Designing a nanobody against a RelE/StbE family toxin

The starting design is a 125-residue nanobody that the prediction cannot place on its target with any confidence. That target is a bacterial type II toxin-antitoxin mRNA interferase toxin of the RelE/StbE family, possibly just one domain of it. All structures and binding changes here come from computation, and none from the bench.

Target: MKAYEIQLSTRAKKQLKKLNPQIRDNIIPEIQKLATERFPNQFKHLTKHITADYRLRIGDYRVLYDVYDEDKVVLILVVGHRRDVYR

Starting design: EVQLVESGGGLVQPGGSLRLSCAASGVNSEYYLMGWFRQAPGKGREFVATHNLLFEGGRTNYADSVKGRFTISRDNAGNSVYLQMNSLRAEDTAVYYCLFSRSLTITPSSQYAYWGQGTQVTVSS

Here is the predicted structure of the unmutated complex.
């Protein structure tokens, strides 16, 4: 079983730090699961979105990410409330 | 350039204590995951402890084999990480490596973390 490294962009890290601490502490473990399951049931491939290739749904929050299979990296690009994250 | 220097290793009797230090240069707030791995002779690197600053107040995690005996901590500036090792046992004998990382996941062979060169800990009567 091969785990991927999960990296946060500068934007995603800042967005996580600004979230309510309880929400942040609930989101981080779900992001960490992407290391062993890059496409969980709550993911979606974003064919029209230029910011990221995929999204992970966590309640009202969204995590936008790319997957780099050659480097074995999941890059978290955006984290936020569903109203804000697609802009 | 990130540079990590471990210190504090040595020879100690079973039941004794050691405090390992890791001084980092070239790190900033983007390196929110820090920790310790160890490698015993003839074995791969094994997880010991992590401290993750993305969680509120920081979150520590420990390997089951060291829980209650080892404590990870850091200085307020975040440039150093420590491992207090109490009640040492012969099976704790290993080279201990510190790490700083921007990754939320760390494997024993991670290419995306910065690792120190290691400090030897030997527990022997």
């Amino acid at each position: 079983m091969k785990a991927y490294e999960i990296q946060l962009s500068t934007r995603a890290k800042k967005q996580l730090k600004k979230l309510n601490p309880q929400i942040r502490d609930n989101i981080i473990p779900e992001i960490q699961k992407l290391a062993t399951e890059r496409f969980p049931n709550q993911f979606k491939h974003l064919t029209k979105h230029i910011t990221a290739d995929y999204r992970l749904r966590i309640g009202d929050y969204r995590v936008l990410y790319d997957v780099y299979d050659e480097d074995k990296v999941v890059l978290i690009l955006v984290v936020g409330h569903r109203r804000d994250v697609y802009r | 350039e990130v540079q990590l220097v471990e210190s504090g290793g040595g020879l100690v009797q079973p039941g004794g204590s050691l405090r390992l230090s890791c001084a980092a240069s070239g790190v900033n707030s983007e390196y929110y995951l820090m920790g310790w791995f160890r490698q015993a002779p003839g074995k791969g690197r094994e997880f010991v402890a992590t401290h993750n600053l993305l969680f509120e107040g920081g979150r520590t995690n420990y390997a089951d084999s060291v829980k209650g005996r080892f404590t990870i901590s850091r200085d307020n500036a975040g440039n150093s990480v420590y491992l207090q090792m109490n009640s040492l046992r012969a099976e704790d004998t290993a080279v201990y490596y510190c790490l700083f990382s921007r990754s939320l996941t760390i494997t024993p062979s991670s290419q995306y973390a910065y690792w120190g060169q290691g400090t030897q800990v030997t527990v022997s009567s």

Residues are numbered sequentially along each chain, without an antibody numbering scheme. Every swap is in the nanobody, and each step is compared with the parent sequence, the best design up to that point.

1. What does S29Q/I106Y do, enlarging one side chain in CDR1 and another in CDR3? It is predicted to weaken binding. Neither version has a dependable placement, so there are no contacts to explain why, and both swaps are dropped.

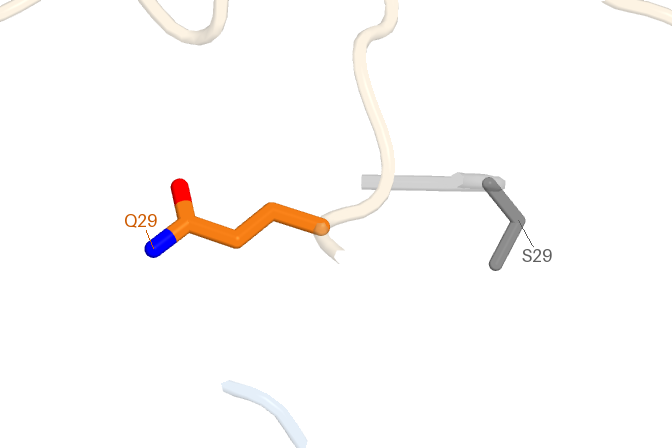
S29Q, with the old binder laid onto the new pose and no target residue near enough to draw; close-ups show old side chains in gray, new ones in orange and target residues in blue. In every panel, a dashed line is a polar contact in that particular model; the text goes by what most predictions agree on, which may be fewer bonds.

2. How does Y32R/E56Q fare, adding a positive charge to CDR1 and removing a negative one from CDR2? The pair is predicted to be harmful and is discarded. The binding mode remains uncertain, and the two effects cannot be separated.

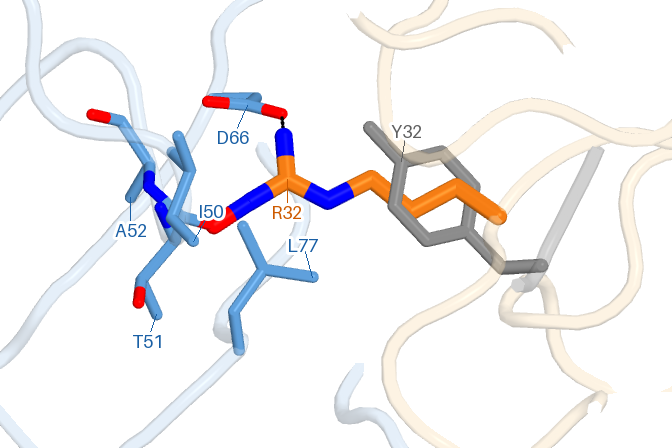
Y32R with target I50, T51, A52, D66 and L77, the old binder laid onto the new pose.

3. What happens when T107E puts an acid into CDR3? Binding is predicted to weaken. With no trustworthy complex before or after, the cause is unknown, and threonine stays.

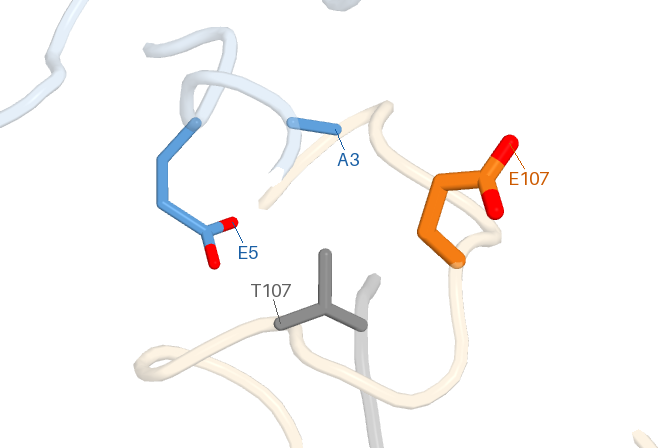
T107E with target A3 and E5.

4. What about a hydrophobic side chain there, T107L? Leucine is predicted to impair binding too, and is set aside. The nanobody still has no clear seat, so contacts offer no explanation.

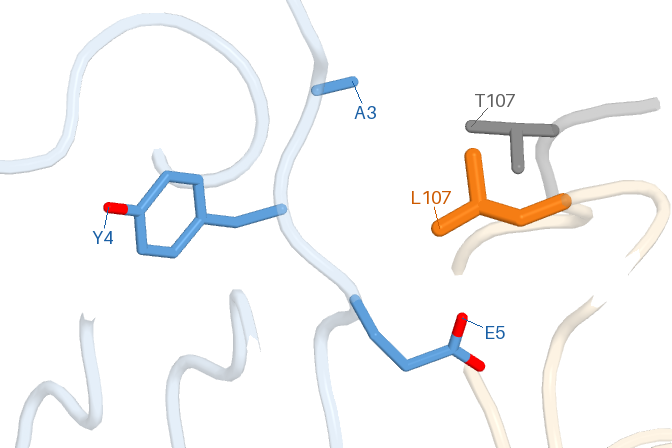
T107L with target A3, Y4 and E5.

5. How do the small changes of S29A/T107S play out, removing a hydroxyl in CDR1 and a methyl in CDR3? Together they are predicted to be harmful. The placement is again unresolved, and the starting design remains the parent sequence.

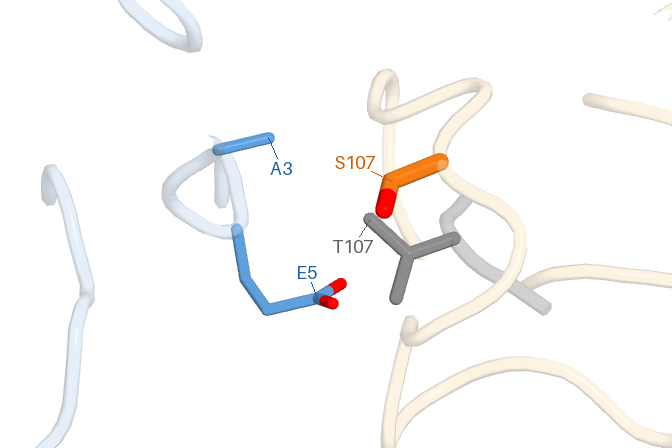
T107S with target A3 and E5.

6. What follows from shrinking two CDR3 side chains with I106V/Y112T? This step is predicted to strengthen binding, and it becomes the parent sequence. The nanobody now settles against a target strand and the neighboring helices. T112 hydrogen-bonds to target E5 on that strand, while V106 only grazes the same residue. A short hydroxyl side chain plausibly suits the glutamate, but neither swap is tested alone, so the credit is shared.

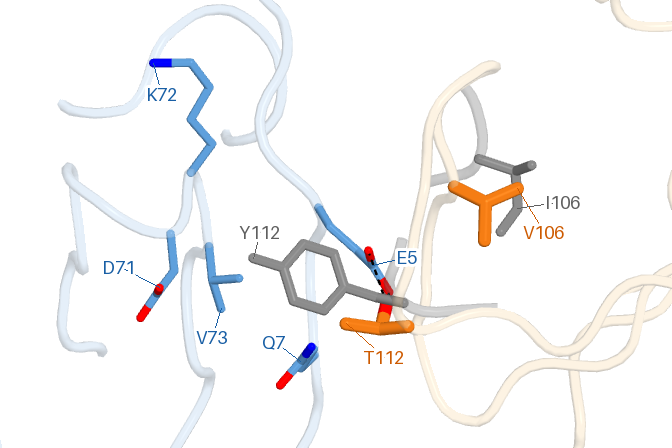
Y112T and I106V with target E5, Q7, D71, K72 and V73.

7. What is the effect of L54R, a positive charge in CDR2? It is predicted to weaken binding sharply and is not kept. In the parent sequence, L54 rests against target K17 and makes a backbone-mediated hydrogen bond with target R24. Arginine probably sits poorly among these basic helix residues, and the complex loses its definition.

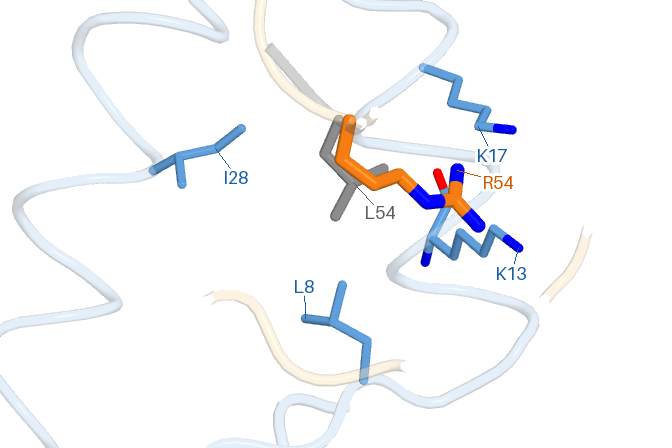
L54R with target L8, K13, K17 and I28, the variant laid onto the earlier design's pose.

8. How does Y32S turn out, trading a CDR1 ring for a small polar group? The swap is predicted to be very harmful, so tyrosine stays. Y32 lies against target L8 and K13, whereas the serine variant cannot be reliably placed. Serine may be too short to engage either residue.

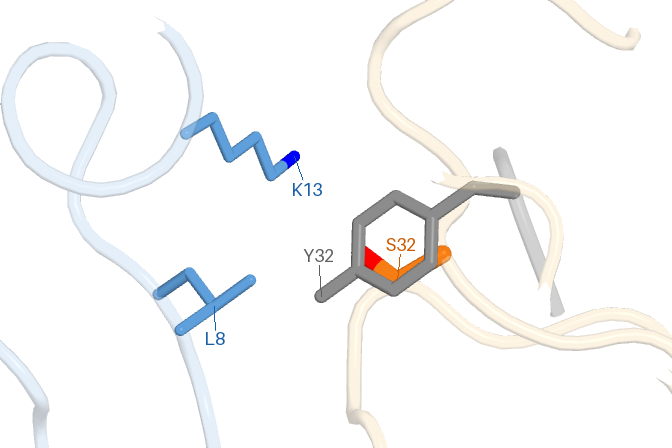
Y32S with target L8 and K13.

9. What does a small, uncharged side chain do in CDR2, as in L54T? Threonine is predicted to impair binding severely and is rejected. Leucine's contact with target K17 gives way to an uncertain pose. Charge alone therefore cannot explain both results at this position, which probably needs leucine's nonpolar bulk against the lysine's hydrocarbon stem.

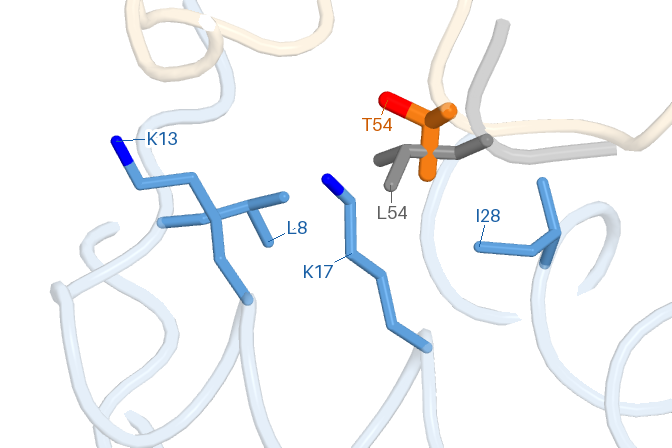
L54T with target L8, K13, K17 and I28.

10. What comes of N52D/L104I, an acid in CDR2 and a leucine isomer in CDR3? Binding is predicted to weaken greatly, and neither is retained. N52 only brushes target Q32, but L104 pairs its backbone with target I6 and nestles among target I6, I28, I31 and Q32. The variant has no settled position. Isoleucine's earlier branch may fit that pocket badly, though the new charge could also be responsible.

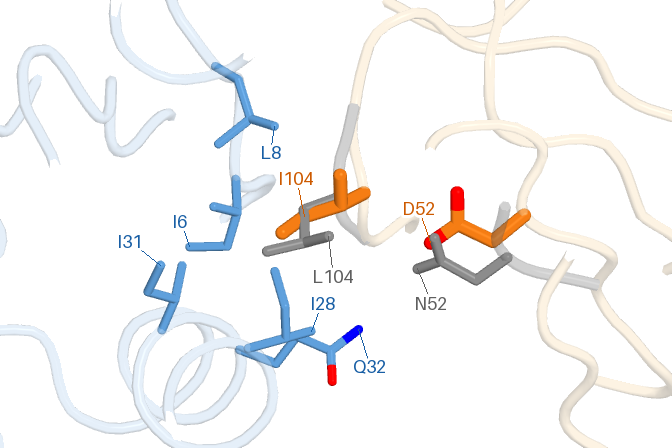
L104I, made together with N52D, with target I6, L8, I28, I31 and Q32.

11. How does CDR3 respond to the longer, acidic side chain of S110E? It is predicted to be strongly harmful, and serine remains. S110 hydrogen-bonds to target E5. Glutamate likely replaces that bond with repulsion between like charges, and no convincing complex emerges.

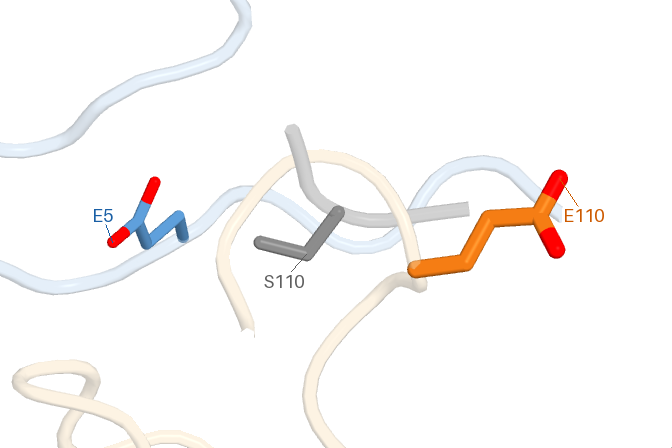
S110E with target E5.

12. What does L104E do as a lone CDR3 swap? It is predicted to weaken binding drastically and is dropped. Leucine occupies the largely hydrophobic pocket between the target's strand and helix, while the glutamate variant finds no firm position. Burying a charge among isoleucines is the likely cost.

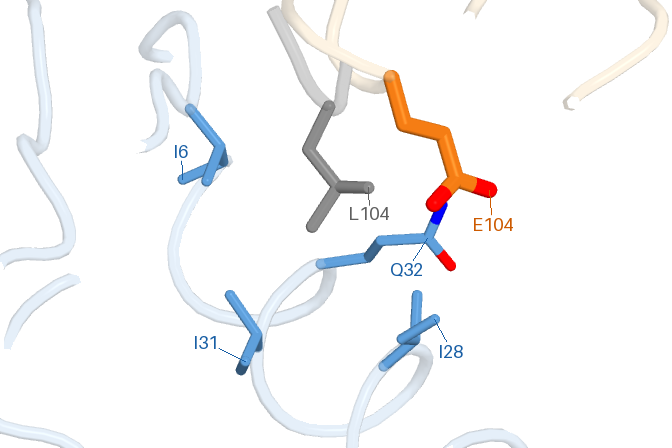
L104E with target I6, I28, I31 and Q32, the variant laid onto the earlier design's pose.

13. How does R59P/L104F fare, with proline in CDR2 and an aromatic ring in CDR3? The combination is predicted to impair binding, and the parent sequence stands. R59 only skims target D25 and P29, while L104 sits in the pocket. The new pose is doubtful: the ring may crowd the pocket, or proline may distort CDR2.

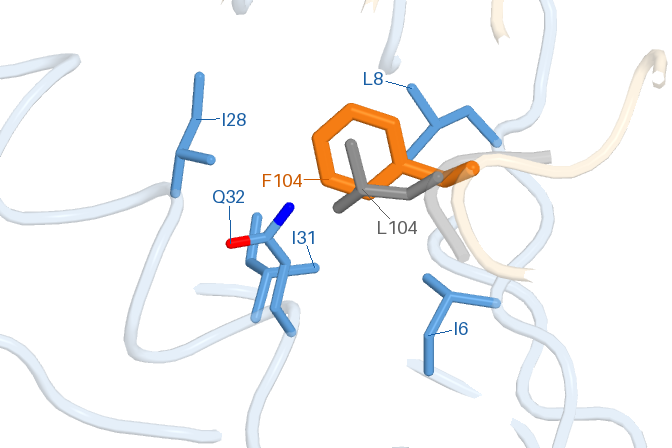
L104F, made together with R59P, with target I6, L8, I28, I31 and Q32.

14. What happens when F55W enlarges a CDR2 ring? Tryptophan is predicted to be harmful, so phenylalanine is retained. F55 lies on the target helix at D25, I28 and P29, but the variant's placement is unreliable. The double ring may be too broad for this surface.

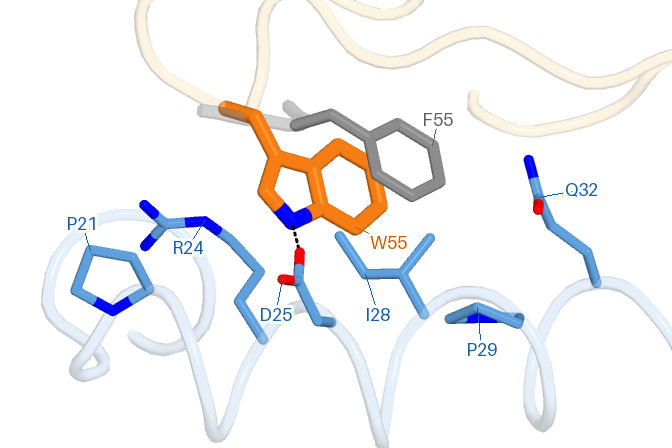
F55W with target P21, R24, D25, I28, P29 and Q32.

15. What changes with T105V, which exchanges a hydroxyl for a methyl in CDR3? It is predicted to improve binding substantially and joins the parent sequence. Threonine hydrogen-bonds to the backbone of target I6 and touches target I6 and Q32. Valine keeps both packing partners, adds target A35 and bonds to I6 backbone to backbone. Nearby, the nanobody's L104 gains contact with target L8, and its T107 with target E5. Valine favors extended backbones and nonpolar neighbors, which probably seats the loop more snugly along the strand.

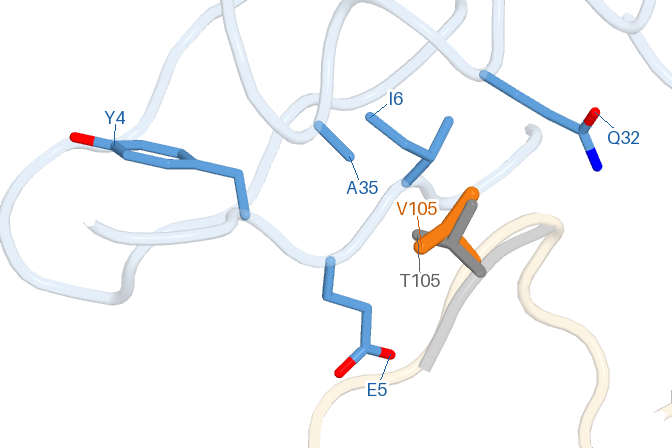
T105V with target Y4, E5, I6, Q32 and A35.

16. What does shortening a CDR1 acid with E30D do? It is predicted to be harmless but brings no real gain, so glutamate stays. Both acids form a salt bridge with target K13, although aspartate loses the packing and the backbone-mediated hydrogen bond there. The charge pairing seems to be what matters most.

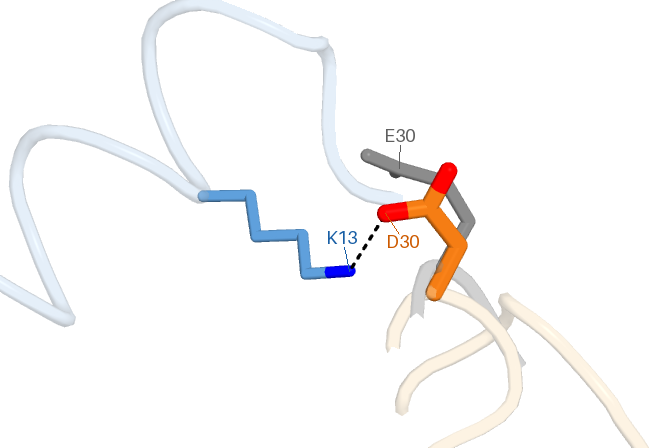
E30D with target K13.

17. How does an amide perform in CDR1, with Y32N? Asparagine is predicted to strengthen binding and is adopted. Tyrosine's packing against target L8 and K13 is replaced by a hydrogen bond to K13. The nanobody's R102 also gains a backbone-mediated hydrogen bond with that lysine, while its S29 loses one. Asparagine may reach a partner that serine cannot, although serine was tried in an earlier parent sequence.

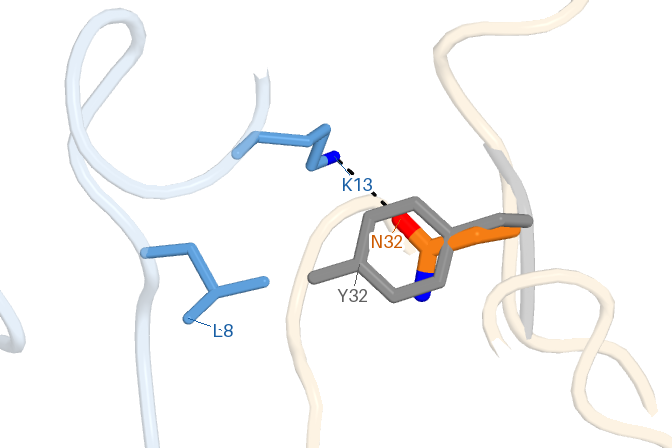
Y32N with target L8 and K13.

The best design overall carries Y32N/T105V/I106V/Y112T. It is predicted to bind far better than the start, with a confidently modelled interface.

Final design: EVQLVESGGGLVQPGGSLRLSCAASGVNSEYNLMGWFRQAPGKGREFVATHNLLFEGGRTNYADSVKGRFTISRDNAGNSVYLQMNSLRAEDTAVYYCLFSRSLVVTPSSQTAYWGQGTQVTVSS

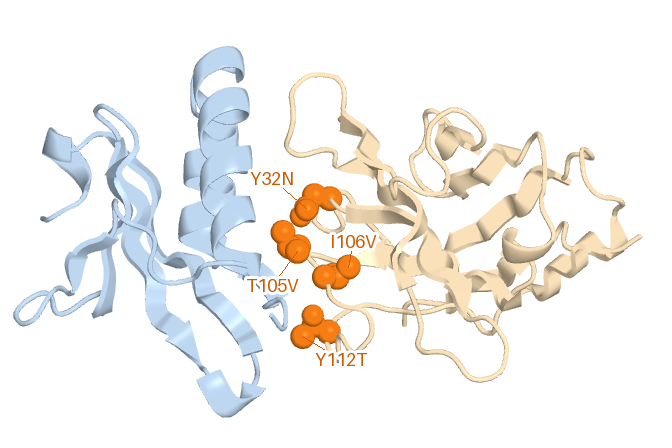
The final complex, with the target in pale blue, the binder in pale orange and side chains that differ from the start as orange spheres.

What does this target want from a binder? The predictions favor a CDR3 that runs along the target strand, with L104 and V105 pairing their backbones with target I6. Leucine at 104 fills the pocket formed by target I6, L8, I28, I31 and Q32, and valine at 105 extends the nonpolar contact to target A35. Short hydroxyl side chains at binder positions 103, 110 and 112 hydrogen-bond to target E5, while the binder's T107 lies against target A3, Y4 and E5.

On the helices, the predictions favor leucine at binder position 54 against target K17 and phenylalanine at 55 against target I28 and P29. Acids complement the basic residues: the binder's E56 pairs with target R24, and its E30 with target K13 and K17. Asparagine at binder position 32 gives K13 a further partner.

In the binder, the predictions argue against acids at 104 and 110, glutamate or leucine at 107, arginine or threonine at 54, tryptophan at 55 and serine at 32. Isoleucine and phenylalanine at 104 are suspect too, but each was tried only alongside another swap.